Interviewer: How does a nanobody grip a site that combines greasy and charged helix side chains with a glycine-rich strand offering little but backbone? The target is a YCII-related domain-containing protein from Actinomycetes.

Its sequence: MQYLVSVIDELTGSATPAEMAAINAFNDRIRAEGHWVFAGGLAAPSTATVVDGRDGEPILTDGPFLESKEFLAGFWIIEAPDLDVAIRLAAEGSKHCNRRVEVRPFLVG

The starting nanobody: QVQLVETGGGLVQPGGSLRLSCTASGFPLLYNIITWYRQAPGKQRELVAVIDVLTGDTNYTDSVRGRFTISRDNTKNMVYLQMNSLKPEDTAVYYCNVFFQGSWGQGTQVTVSS

Structure prediction before any mutation:
Amino acid sequence: MQYLVSVIDELTGSATPAEMAAINAFNDRIRAEGHWVFAGGLAAPSTATVVDGRDGEPILTDGPFLESKEFLAGFWIIEAPDLDVAIRLAAEGSKHCNRRVEVRPFLVG
Amino acid sequence: QVQLVETGGGLVQPGGSLRLSCTASGFPLLYNIITWYRQAPGKQRELVAVIDVLTGDTNYTDSVRGRFTISRDNTKNMVYLQMNSLKPEDTAVYYCNVFFQGSWGQGTQVTVSS
């Protein structure tokens, strides 16, 4: 089963070199263990564009969809046999990022 | 496919300087965080420098702070590592990497010996 592990950040700064090295080593390990599907860091919320195409011509609005102190800074998509394993992996990721993470299962058909 | 290429390594005497280059094929480095790592024989890779290409913010590990400078050139889609006051302990293969999702390239060898 696949899970989205979202990295939650605030306006208080970037990862340190030590944190970046720990994240990289964690990524290498979960790749080797077969839990890696994808991961990405996201640019700052100020680079976002909201697109609303529901009614007629698309409406574009600069900035993030929600003004908040907390925002999505990055994510993993992981493969795990169950939620207990997914949470264990997410807890390691949270420790290495020194940030809170959110674990959400993908919908399965 | 994401691919980074490192160049600029070589043999230098202690106290010498080298400039390493990192470039990307197929995507702009803008909006990315680029990291330089090094790996000496028999040791684990260690991070040495980082740059947020969008903001220009940089950081360094303590062992290279004040001697190494990471920089960018957006017109050439390149990131550089200027290494000054090189010491024998700086001898390693140097790699650049896109933080969070990048893969490892072949690296470039830096050898500091008298």
């Amino acid at each position: 089963m696949q899970y989205l592990v979202s990295v939650i950040d605030e306006l208080t700064g970037s990862a340190t070199p030590a944190e970046m090295a720990a994240i990289n080593a964690f990524n290498d390990r979960i790749r080797a263990e077969g839990h890696w599907v994808f991961a990405g860091g996201l640019a700052a919320p100020s680079t976002a564009t909201v697109v609303d195409g529901r009614d007629g011509e698309p409406i574009l609005t600069d900035g993030p969809f929600l003004e908040s102190k907390e925002f999505l800074a990055g994510f993993w998509i992981i493969e795990a046999p169950d939620l207990d394993v997914a949470i264990r992996l997410a807890a390691e990721g949270s420790k290495h990022c020194n940030r809170r993470v959110e674990v959400r299962p993908f919908l399965v058909g | 496919q994401v691919q980074l290429v490192e160049t600029g390594g070589g043999l230098v005497q202690p106290g010498g300087s080298l400039r390493l280059s990192c470039t990307a094929s197929g995507f702009p480095l803008l909006y990315n965080i680029i990291t330089w790592y090094r790996q000496a024989p028999g040791k684990q890779r260690e991070l040495v420098a980082v740059i947020d290409v969008l903001t220009g913010d940089t950081n360094y590990t303590d062992s290279v702070r004040g001697r190494f400078t990471i920089s960018r050139d957006n017109t050439k889609n390149m990131v550089y590592l200027q290494m000054n006051s090189l010491k024998p302990e700086d001898t390693a293969v140097y790699y650049c990497n896109v933080f969070f999702q990048g893969s490892w390239g072949q690296g470039t060898q830096v050898t500091v010996s008298s």

Designer: Numbering is sequential along each chain, not by an antibody scheme. The binder's CDR3 loop meets the target's helix around Met20, Ile23 and Arg31, and its strand from Ala39 to Gly41. Structures and binding effects alike are computed, not measured, and may be mistaken. Each variant is compared with the template, the best design so far.

Interviewer: Binder Phe99 rests on target Met20 and Ile23, while binder Gly102 hydrogen-bonds through its backbone to target Arg31. Evaluate F99I with G102L: better, worse or equivalent?

Designer: A far worse binder, by prediction. No reliable pose emerges, and neither replacement can be blamed separately.

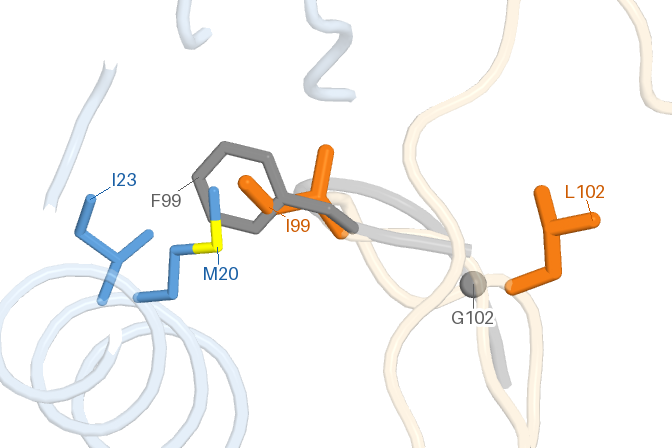
F99I and G102L overlaid on the template's pose near target Met20 and Ile23, with old side chains gray, new ones orange and target residues blue. Only one of the repeated predictions is pictured each time, with dashes for its possible hydrogen bonds; the description keeps to bonds found in a majority of the models.

Interviewer: Would G102V alone, at that Arg31 contact, destabilise the complex?

Designer: Yes, it is likely greatly destabilised, with no dependable pose. Valine may restrict the loop in a way this template cannot accommodate.

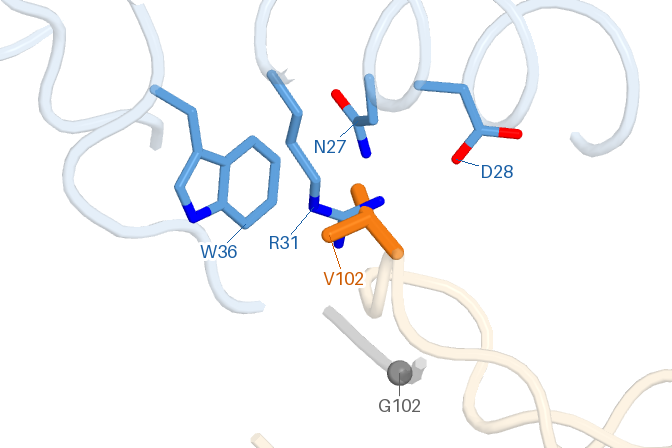
G102V overlaid on the template's pose near target Asn27, Arg31 and Trp36.

Interviewer: Binder Asn59 touches target Pro17, and Gln101 touches Gly40. The binder's Phe100 lies against target Ile23, Ala39 to Gly41, Phe75 and Trp76, with a backbone bond to Asn27. What is the expected effect of N59F, F99Y, F100V and Q101V?

Designer: They are expected to diminish binding sharply. The pose is uncertain, but valine probably cannot cover the surface that Phe100 does.

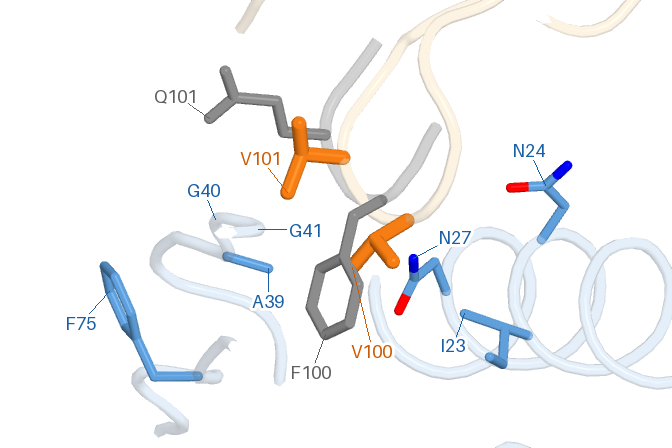
F100V and Q101V near target Ile23 and Ala39 to Gly41.

Interviewer: Binder Thr35 grazes target Met20, and Leu54 grazes Thr47. How do you rate T35S and L54G, together with N59D and F100I?

Designer: Predicted worse, with no trustworthy pose. Losing the ring at 100 is one suspect among four.

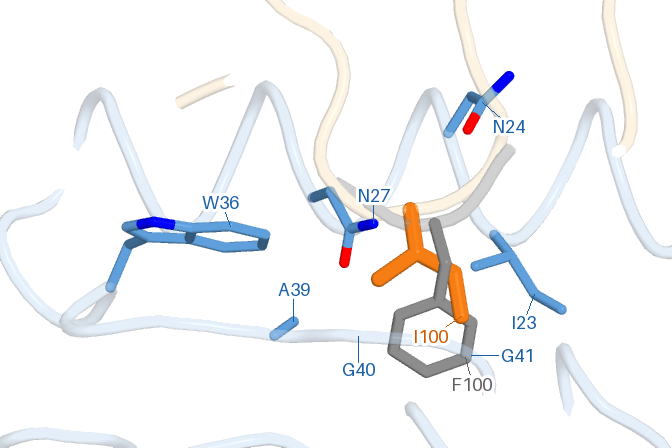
F100I near target Ile23, Asn27 and Gly40.

Interviewer: Binder Val50 also rests on target Met20. Would V50I, F99I, F100E and G102Q destabilise the complex?

Designer: Likely yes, and the pose is unresolved. Burying glutamate on a largely nonpolar surface could be costly, though its share is unknown.

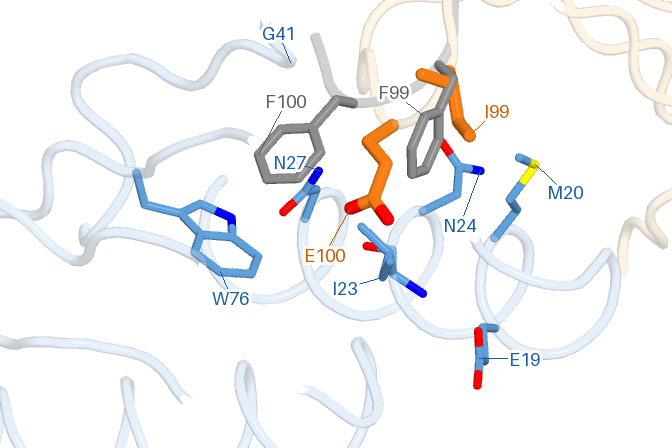
F100E and F99I overlaid on the template's pose near target Met20, Ile23 and Trp76.

Interviewer: What should G102S do to binding, where the glycine meets target Arg31?

Designer: It is expected to diminish it, leaving no convincing pose. Even a small side chain seems awkward here in this template.

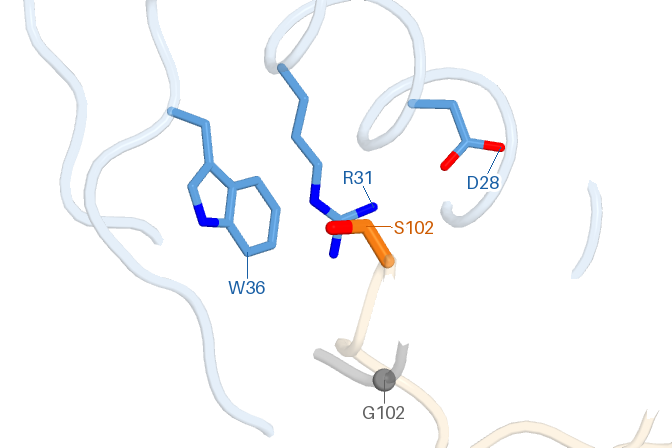
G102S overlaid on the template's pose near target Asp28, Arg31 and Trp36.

Interviewer: Evaluate Q101G, which removes the binder side chain touching target Gly40.

Designer: Far worse in the prediction, without a settled pose. Glycine may both give up the contact and slacken the loop.

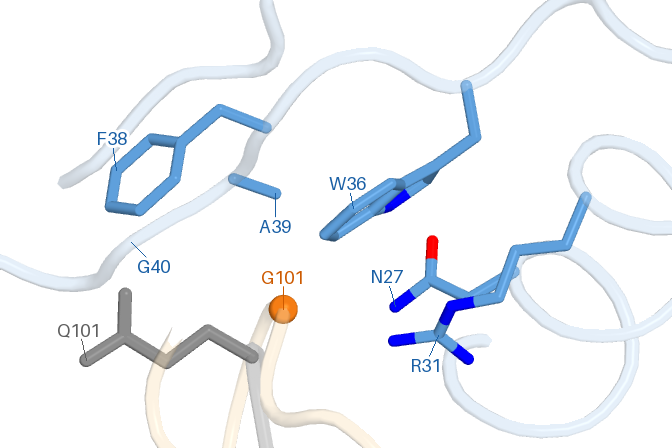
Q101G near target Phe38, Ala39 and Gly40.

Interviewer: Binder Phe100 spans the target's helix and strands. Would F100W destabilise the complex?

Designer: No, it is likely stabilised, and this becomes the template. Trp100 keeps the old contacts and adds target Val7, Gly74 and a backbone bond to Asn24, although binder Tyr31 leaves target Ala43. Glycines leave room on a strand, which the larger indole probably fills better.

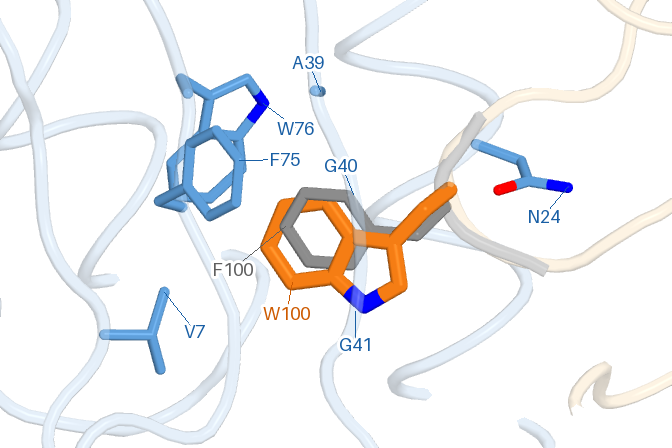
F100W near target Val7, Gly40, Phe75 and Trp76.

Interviewer: Binder Asp52 has no steady contact. Gln101 now touches target Phe38 and, like Gly102, bonds to Arg31. What do you expect from D52E, Q101G and G102S with the reversal W100F?

Designer: Much weaker predicted binding, and no reliable pose. That fits the separate results for the three CDR3 positions.

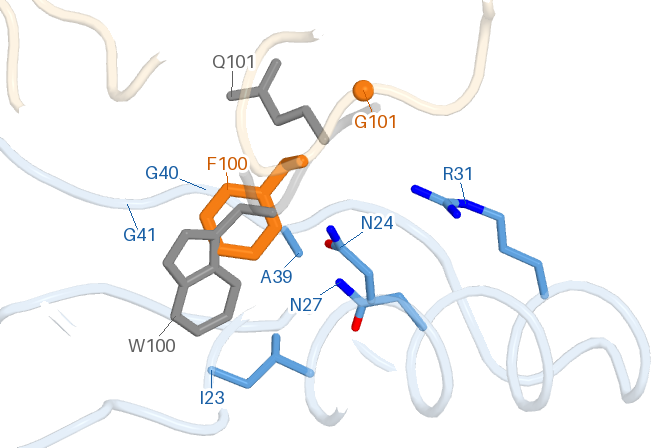
W100F and Q101G near target Ile23, Arg31 and Gly40.

Interviewer: Binder Phe99 now touches target Ala15, Met20 and Ile23. Is F99W better, worse or equivalent?

Designer: A better binder, as modelled, and it carries forward. Trp99 keeps those contacts and hydrogen-bonds to the Met20 backbone. The indole NH, which phenylalanine lacks, plausibly explains the gain.

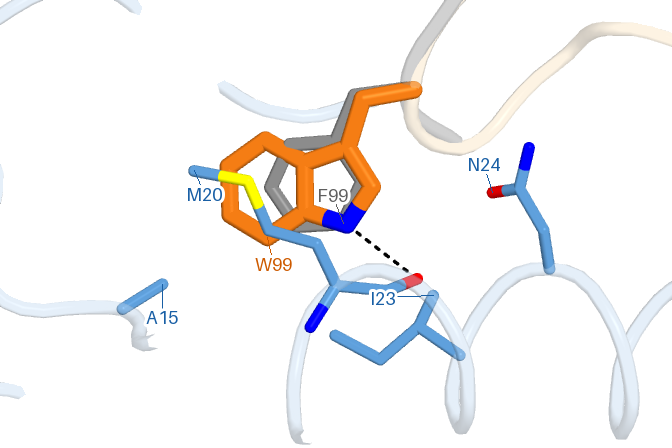
F99W near target Ala15, Met20 and Ile23.

Interviewer: Binder Ser103 only brushes target Arg31. Would S103P destabilise the complex?

Designer: Yes, probably severely. Pro103 makes no steady contact, binder Gln1 and Gly102 lose Arg31, and binder Val98 loses its backbone bond to target Asn24. Proline's rigid backbone may distort the loop.

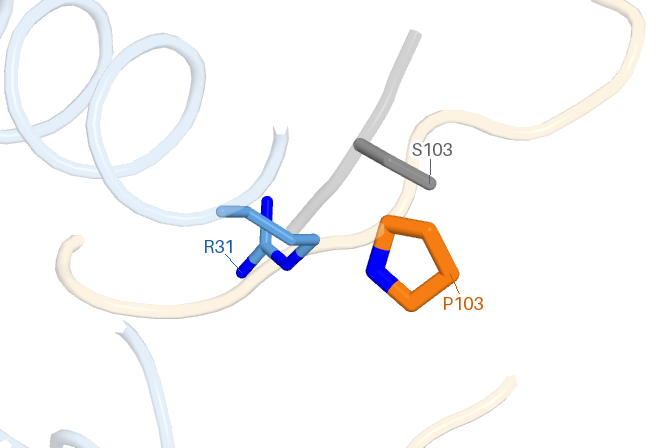
S103P near target Arg31.

Interviewer: Binder Gly102 still bonds to target Arg31. What is the expected effect of G102V on this template?

Designer: It is expected to diminish binding. Val102 nestles against target Asn27, Arg31 and Trp36, but the backbone bonds from binder residues 101 and 102 to Arg31 disappear, as do the Val98 bond and the Gln1 contact. The new packing apparently does not repay those losses.

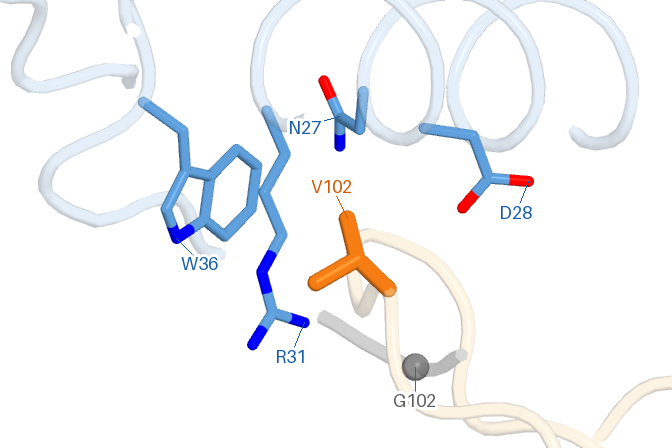
G102V near target Asn27, Arg31 and Trp36.

Interviewer: Binder Thr35 currently has no steady contact. Evaluate T35I together with G102V.

Designer: Predicted better, and both enter the template. Val102 brings the same packing and losses, while Ile35 just reaches target Met20 and Asn24. In the binder's framework, Tyr37 now packs against and hydrogen-bonds to Asn24, and Arg45 forms a salt bridge with target Asp28. Since valine alone scores worse, T35I makes the difference in this pairing, perhaps by reseating the framework against the helix.

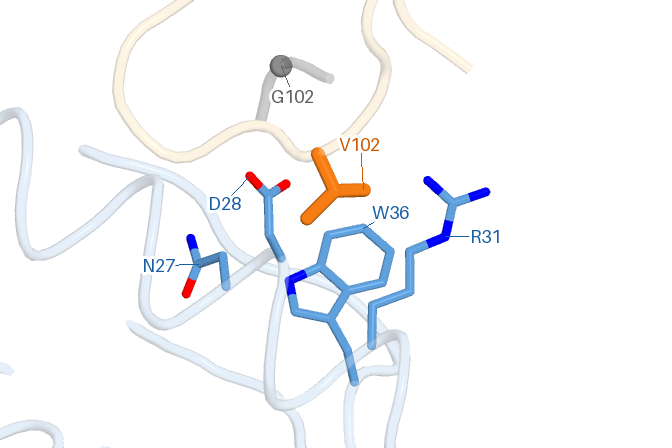
G102V near target Asn27, Asp28, Arg31 and Trp36.

Interviewer: Binder Val98 skims target Asn24, as Ser103 does Arg31. Would V98I with S103D destabilise the complex?

Designer: No, stability likely stays about the same, so the template stands. Ile98 still only skims Asn24, and Asp103 gains a salt bridge to Arg31. An exposed ion pair may barely repay the water it displaces.

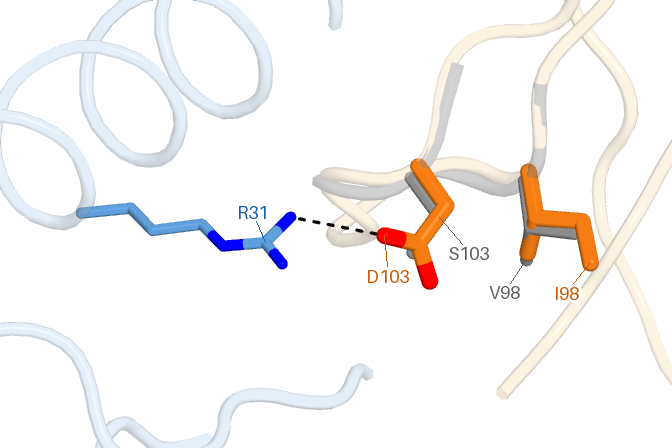
S103D and V98I, with target Arg31.

Interviewer: Binder Gln101 now hydrogen-bonds to the backbone of target Ala39. What should Q101R do?

Designer: Binding is expected to fall steeply. Arg101 leans on target Phe38 and loses that bond. Glutamine's shorter, neutral side chain seems better matched to the strand.

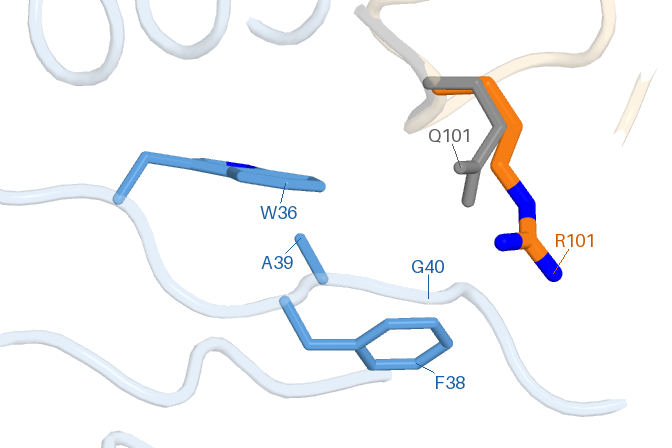
Q101R near target Phe38 and Ala39.

Interviewer: Binder Ile33 has no steady contact, while Trp99, Trp100 and Val102 hold the target's helix and strands. How do I33L, W99M, W100T and V102Y rate?

Designer: Far worse by prediction, with no credible pose. Removing both indoles is a plausible cause, though not an isolated one.

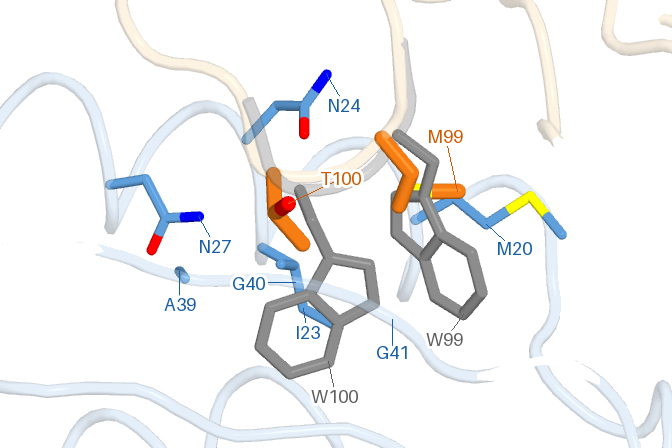
W100T and W99M overlaid on the template's pose near target Met20, Ile23 and Gly40.

Interviewer: Binder Val102 sits against target Asn27, Arg31 and Trp36. Would V102I destabilise the complex?

Designer: Yes, it likely would. Ile102 touches the same residues, so the contacts do not explain the loss; space may simply be tight.

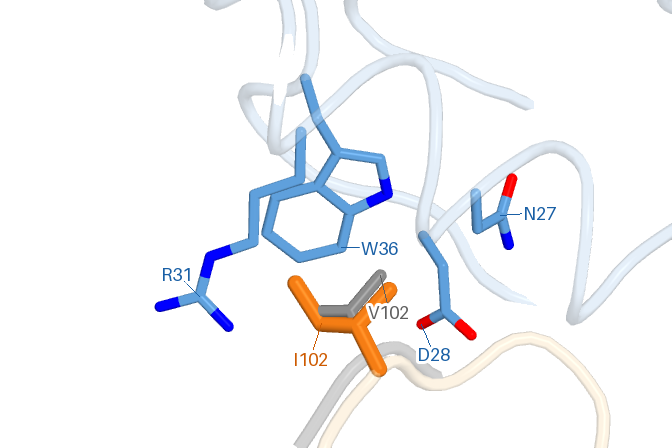
V102I near target Asn27, Arg31 and Trp36.

Interviewer: Binder Leu30 and Asp52 lack steady contacts, while Asn97 grazes target Asn24 and Ser103 grazes Arg31. What do you expect from L30I, D52P, N97Q and S103D?

Designer: They are expected to enhance binding, and all four are kept. Asp103 pairs with Arg31, Gln97 still grazes Asn24, and Ile30 and Pro52 make no steady contact. Binder Ile35 settles onto target Met20, and the backbone bond to Asn24 passes from Trp100 to Gln101. No replacement earns sole credit, especially as the same salt bridge brought no net gain alongside V98I.

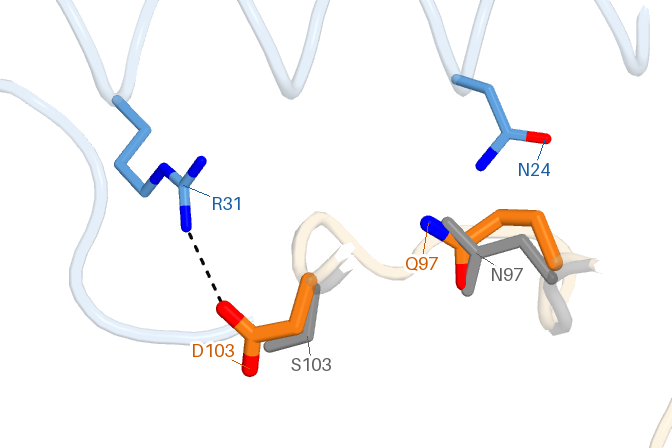
S103D and N97Q near target Asn24 and Arg31.

Interviewer: Binder Trp100 covers the target's Val7, Ile23 and glycine-rich strand. Evaluate W100Y.

Designer: A far worse binder in the model, with no dependable pose. Being aromatic is evidently not enough: tyrosine may cover less surface and bury an unpartnered hydroxyl.

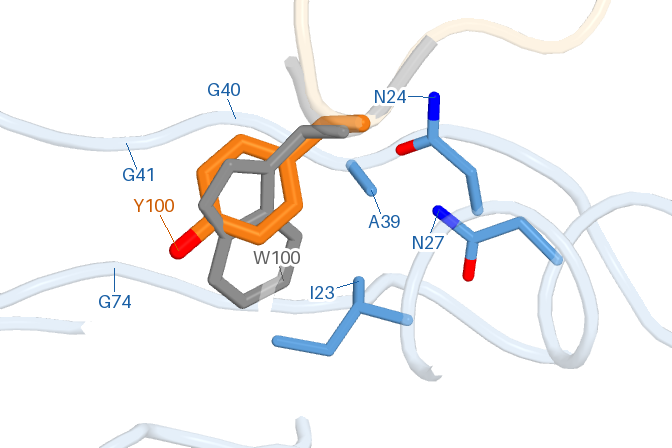
W100Y near target Ile23, Gly40 and Gly74.

Interviewer: Which design comes out best overall?

Designer: The one carrying L30I, T35I, D52P, N97Q, F99W, F100W, G102V and S103D. It is predicted to bind far better than the start, with a confidently modelled interface.

Its sequence: QVQLVETGGGLVQPGGSLRLSCTASGFPLIYNIIIWYRQAPGKQRELVAVIPVLTGDTNYTDSVRGRFTISRDNTKNMVYLQMNSLKPEDTAVYYCQVWWQVDWGQGTQVTVSS

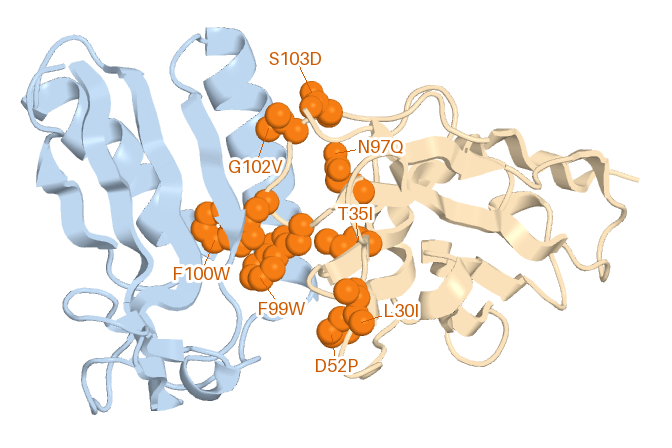
The final complex, with the target pale blue, the binder pale orange and changed side chains as orange spheres.

Interviewer: So what does this target want from a binder?

Designer: The predictions favor tryptophan at 100, filling the space between target Ile23 and the glycine-rich strand, and another at 99, packing on Met20 and bonding to its backbone. They favor glutamine at 101 for the Ala39 backbone, and valine at 102 against Trp36 when accompanied by Ile35. Binder Ile33, Ile35 and Val50 give Met20 nonpolar cover, while Tyr37, Arg45 and Asp103 supply polar partners for target Asn24, Asp28 and Arg31, though the last pair has no demonstrated benefit alone.

They disfavor tyrosine or smaller side chains at 100, glycine or arginine at 101, anything larger than valine at 102, and proline at 103.